# Side-chain changes in a nanobody modelled against the copper chaperone PCu(A)C

The starting design was a 112-residue nanobody (VHH) directed at the copper chaperone PCu(A)C from Chromatiaceae. All structures and outcomes described here were computed, and none rests on a binding measurement. Residues are numbered sequentially along each chain, not by an antibody scheme.

Target sequence: MVSSDAAAADAATELDIATPYARAVPAGTPHSAAFMSITNQGTADRALVAATSPVAEAVELHTHQRDAGIMRMRQVERIELPAGTTVALAPGGLHLMLIGLSGALEADTTLPLTLTLDDGSQLELSVPVAAPVTGGSSPSAQ

Starting nanobody: EVQLVESGGGLVQAGGSLRLSCVASGITQVIDFMAWYRQPPGNERDWVATILGERKHYADSVKGRFTVSRDNAKNTLYLQMNSLEPEDTATYYCWDTDRPIWGQGTLVTVSS

The nanobody met the target with all three CDRs and part of its framework. In CDR1, Asp32 lay against target Met73, and Phe33 against target His31 and Met97. Arg55 in CDR2 formed a salt bridge with target Glu60. In CDR3, the backbone of Thr97 hydrogen-bonded to target Arg23, while Pro100 rested on Arg23 and Pro132. Framework residues Tyr37 and Trp47 covered the target loop carrying Pro26, Thr29 and Pro30.

Each variant was made from, and compared with, the best design at that point, called the parent sequence. All mutations were in the nanobody.

## 1. D98L

D98L in CDR3 made predicted binding much stronger. Asp98 had only grazed target Arg23, His64, Pro91 and Gly92. Leu98 settled against target Phe35 and His95, and its backbone hydrogen-bonded to Arg23. These rings probably suited a hydrophobic side chain better than a carboxylate, which is costly to remove from water. This variant became the parent sequence.

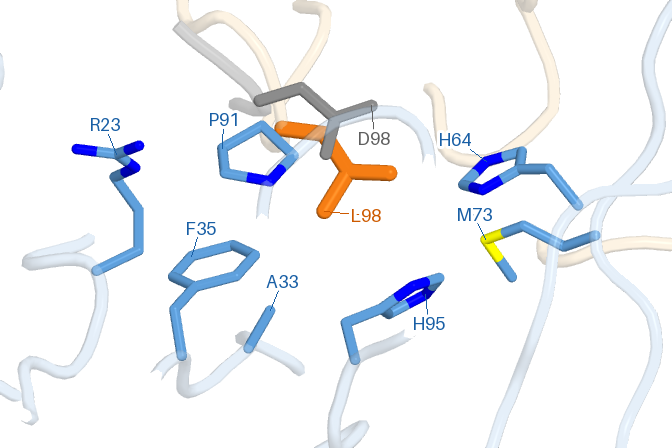
D98L, with the old side chain in gray, the new one in orange and target residues, including Arg23, Phe35 and His95, in blue. In every panel, a dashed line is a polar contact in that particular model; the discussion ignores those that don't recur across predictions.

## 2. D32S/R55E

With D32S/R55E, computed binding fell sharply, and the parent sequence was kept. Asp32 had contacted target Met73 and hydrogen-bonded to its backbone, while Arg55 had paired with target Glu60. The variant could not be placed reliably on the target. Glutamate at 55 may have been repelled by Glu60, but the effects of the two mutations could not be separated.

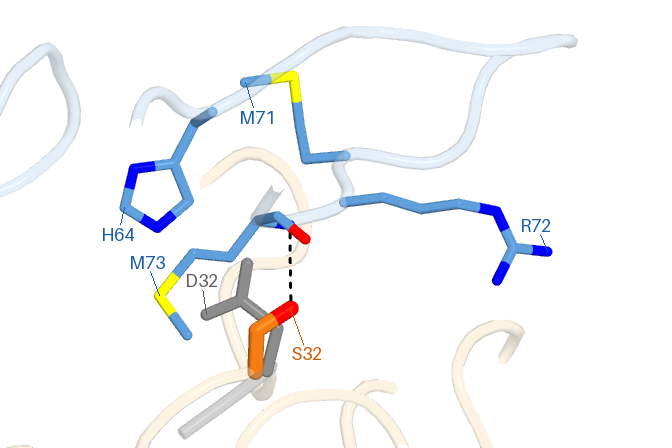
The D32S site with target His64, Met71, Arg72 and Met73.

## 3. R55Y

Predicted binding was far weaker for R55Y, which was discarded. Again no trustworthy arrangement of the complex emerged, this time after a single mutation. Tyrosine cannot reproduce the salt bridge from Arg55 to target Glu60, which suggested that this charge pair helped to anchor the nanobody.

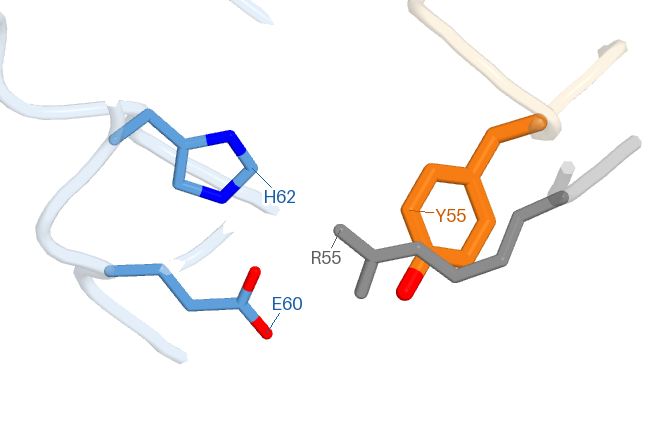
R55Y beside target Glu60 and His62.

## 4. T97D

T97D drove computed binding steeply down and was not retained. Asp97 exchanged the threonine's backbone hydrogen bond to target Arg23 for a salt bridge with the same residue, but the nanobody moved. Its Thr50 reached target His31, while Leu98 lost its backbone bond to Arg23 and Phe33 left target Ser32. The new charge pair apparently did not compensate for unseating CDR3.

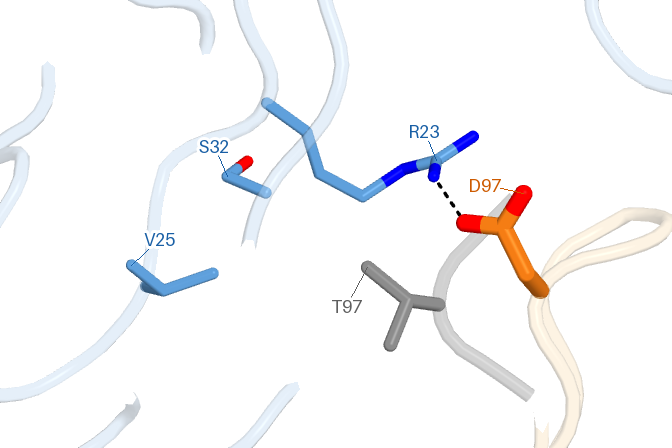
T97D near target Arg23, Val25 and Ser32.

## 5. L52M/L98S

The pair L52M/L98S weakened predicted binding, leaving the parent sequence unchanged. Met52 in CDR2 kept the leucine's contacts with target Met73 and Met97 and added His31. Ser98, however, lost target Phe35 and His95 and only brushed Arg23. The nanobody also changed position, and its Pro100 came away from Arg23. Lost hydrophobic contact at 98 was a plausible cause, although neither mutation was tested alone.

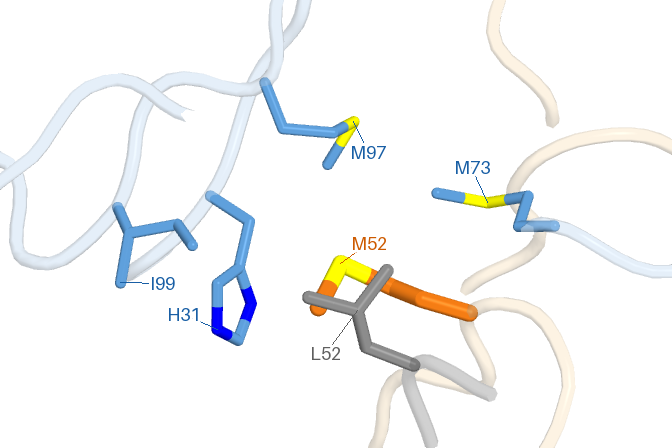
The L52M site among target His31, Met73, Met97 and Ile99.

## 6. V30Y/P100W

Computed binding dropped a long way with V30Y/P100W, and neither mutation was kept. Val30 had touched target Met71; Tyr30 also reached Ile70 and Arg72 and formed a main-chain hydrogen bond with Met71. Trp100 added target Ala24 and Ala131 to the proline's partners, Arg23 and Pro132. These contacts did not explain the loss, but showed that a broader interface need not be predicted to bind better.

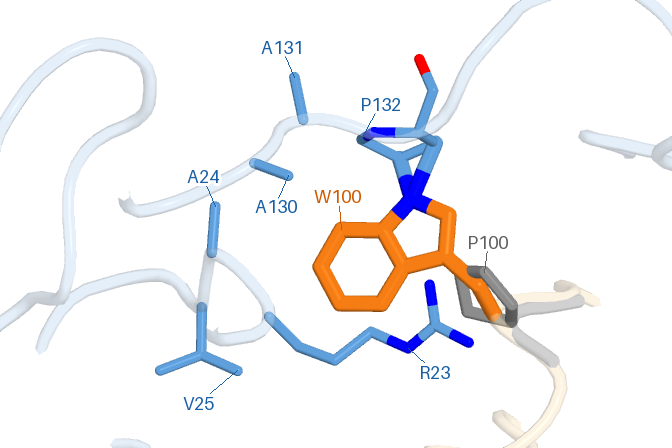
The P100W site with target Arg23, Ala24, Ala131 and Pro132.

## 7. R55K/I101V

R55K/I101V gave much weaker predicted binding and was set aside. Despite its positive charge, Lys55 formed no lasting contact with target Glu60 or any other target residue. Neither isoleucine nor valine at nanobody position 101 consistently touched the target. The lost salt bridge was therefore the likelier cause, perhaps because lysine lacks the reach and forked hydrogen-bonding group of arginine. An indirect effect of I101V remained possible.

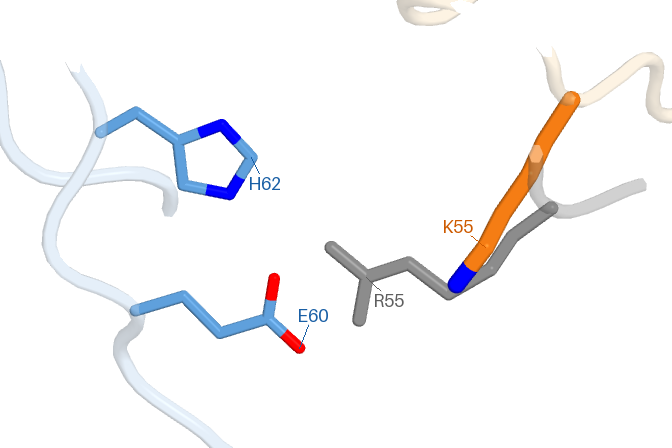
The R55K site facing target Glu60 and His62.

## 8. D32Y/L52S

A large fall in computed binding followed D32Y/L52S, so the parent sequence stood. Asp32 and Leu52 had both contacted target Met73, with Leu52 also touching Met97. The variant had no dependable placement from which to read new contacts. Either losing the aspartate's hydrogen bond or putting a small polar residue beside the methionines could have contributed.

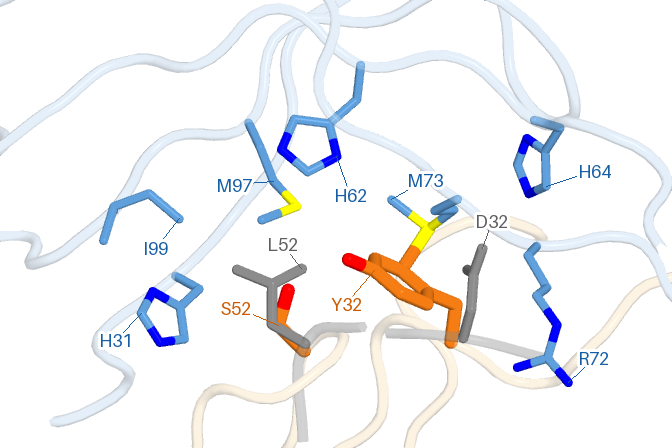
D32Y/L52S with target residues including His31, Met73 and Met97.

## 9. H57Y/P100D

H57Y/P100D raised computed binding greatly and became the new parent sequence. Tyr57 in CDR2 lay against target His31, as the histidine had. Asp100 stayed beside target Arg23 but lost Pro132; its charge may have suited the arginine, although no salt bridge appeared.

Further changes arose in CDR1. Gln29 gained a hydrogen bond to target His64, and Val30 gained contact with target Arg72 and a main-chain bond to Met71. Meanwhile, Phe33 lost target Ser32 and Leu52 lost target Met73. The gain could have reflected better overall seating and could not be assigned to either mutation.

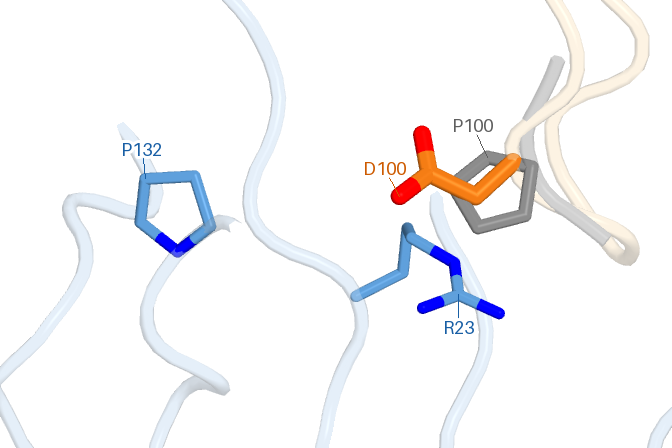
The P100D site with target Arg23 and Pro132.

## 10. Q29M

Predicted binding was essentially unchanged by Q29M, which was not adopted. Met29 preserved the glutamine's contact with target Met71 but could not make its hydrogen bond to His64. That bond thus seemed dispensable, at least with a similarly sized side chain in place.

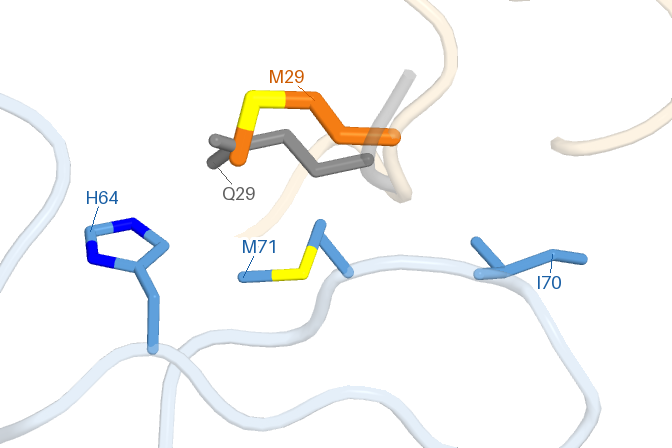
Q29M near target His64, Ile70 and Met71.

## 11. R55E/L98P

For R55E/L98P, computed binding went far down, and the parent sequence was retained. Glu55 made no persistent contact in place of the salt bridge to target Glu60. Pro98 only skimmed target Phe35 and Pro91, losing His95 and the backbone bond to Arg23. Nanobody Leu52 gained target His31, but Gln29, Thr50 and Trp95 lost their links to target His64, His31 and Pro26, respectively. Charge reversal and proline's backbone restriction could each have done harm.

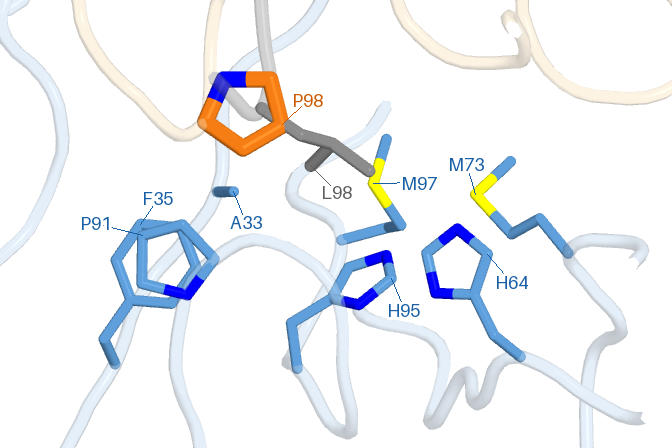
The L98P site with target residues including Phe35, Pro91 and His95.

## 12. L98H

L98H led to weaker predicted binding and was dropped. His98 kept the backbone bond to target Arg23 and both touched and hydrogen-bonded to target His95, but it lost Phe35. Elsewhere, nanobody Leu52 gained target His31 and Met73, and Asp100 gained Pro132, while Gln29 and Trp95 parted from target His64 and Pro26. The added polar bond seemed a poor exchange for leucine's fit against Phe35.

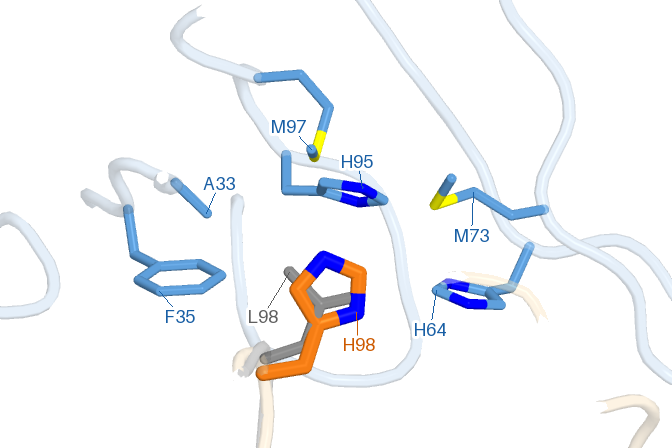
L98H with target residues including Phe35, His64 and His95.

## 13. V30D

Computed binding stayed about level with V30D, so Val30 remained. Asp30 preserved the main-chain bond to target Met71 and the contact with Arg72, adding a salt bridge to Arg72 and contact with Ile70. Nanobody Arg45 gained a hydrogen bond to the backbone of target Pro139, while Gln29 lost its bond to His64. The salt bridge may merely have repaid the cost of taking the charges out of water.

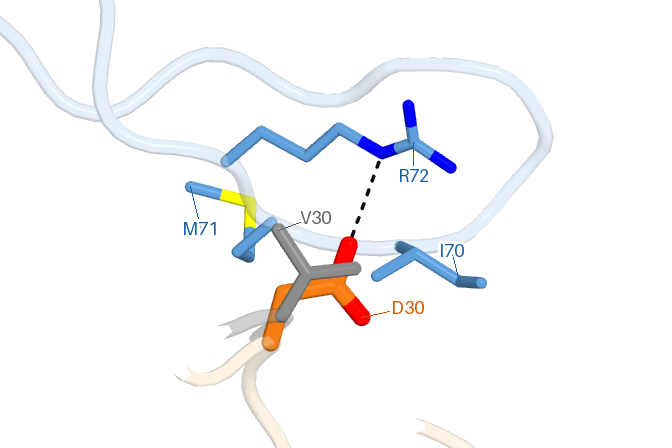
V30D alongside target Ile70, Met71 and Arg72.

## 14. G53L

G53L in CDR2 strengthened predicted binding and was carried into the parent sequence. Gly53 had made no sustained contact, whereas Leu53 lay against target Met73. Nanobody Leu52 also gained target Ile99, and Asp100 reached target Pro132. The leucine probably filled unused space beside a flexible, nonpolar methionine.

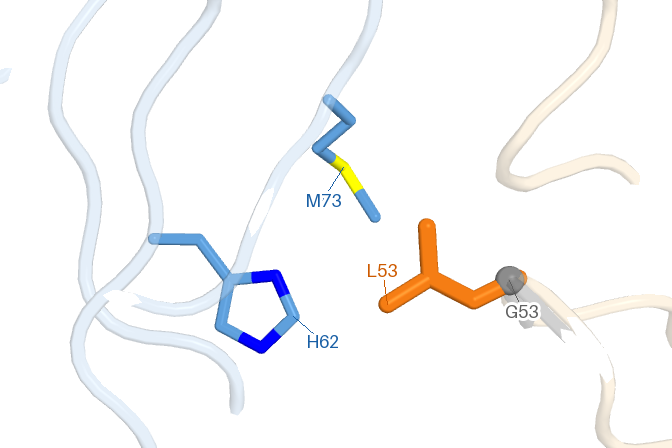
G53L next to target His62 and Met73.

## 15. L98Y

With L98Y, predicted binding became much weaker, and Leu98 was kept. Tyr98 retained the backbone bond to target Arg23 and the contact with His95. It extended to target His64, Pro91 and Gly92 and hydrogen-bonded to the backbones of Gly92 and Gly93. However, it left Phe35, and nanobody Trp95 lost contact with Arg23. As with histidine, new polar bonds apparently failed to replace leucine's fit.

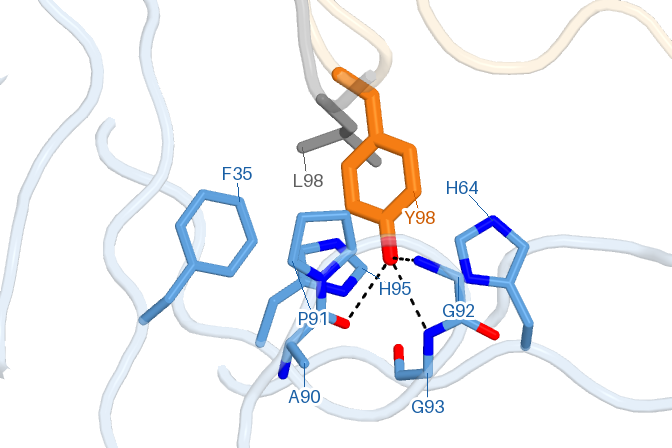
L98Y with target residues including Phe35, His64, Pro91, Gly92, Gly93 and His95.

## The final design

The best design was variant 14, carrying G53L/H57Y/D98L/P100D. Its predicted binding was far stronger than that of the starting nanobody, and its interface was modelled with confidence.

Final nanobody: EVQLVESGGGLVQAGGSLRLSCVASGITQVIDFMAWYRQPPGNERDWVATILLERKYYADSVKGRFTVSRDNAKNTLYLQMNSLEPEDTATYYCWDTLRDIWGQGTLVTVSS

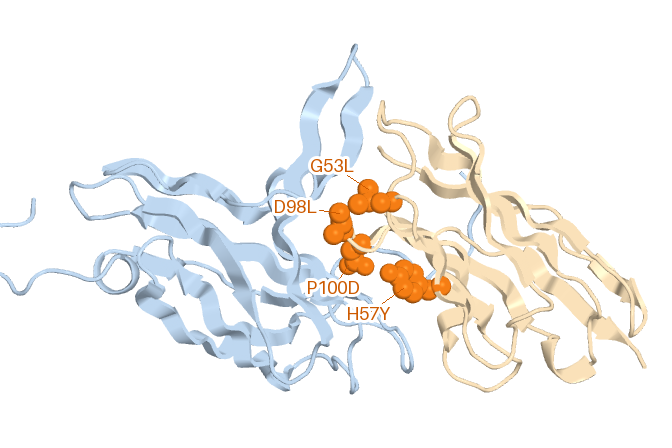
The final complex, with the target in pale blue, the nanobody in pale orange and the side chains changed by G53L/H57Y/D98L/P100D as orange spheres.

## What the predictions favored

The clearest preferences were for arginine at nanobody position 55, paired with target Glu60, and leucine at 98, against target Phe35 and His95. Every variant replacing either residue had weaker predicted binding. Threonine was preferred to aspartate at 97, where it supported the CDR3 backbone bonds to target Arg23.

Hydrophobic side chains covered target Met73, Met97 and Ile99, supplied by nanobody Phe33, Leu52 and Leu53, of which Leu53 improved computed binding on its own. Tyr57 and Asp100 were favored as a pair. Asp32 was replaced only in double mutants, both unfavorable, and the framework contacts around target Pro26 went untested. Positions 29 and 30 tolerated methionine and aspartate, respectively.

The predictions argued against replacing Arg55, even with lysine, against polar or aromatic residues at 98, and against combining bulky rings at 30 and 100. Above all, they discouraged adding salt bridges or hydrogen bonds at the expense of a well-seated backbone or a close hydrophobic fit.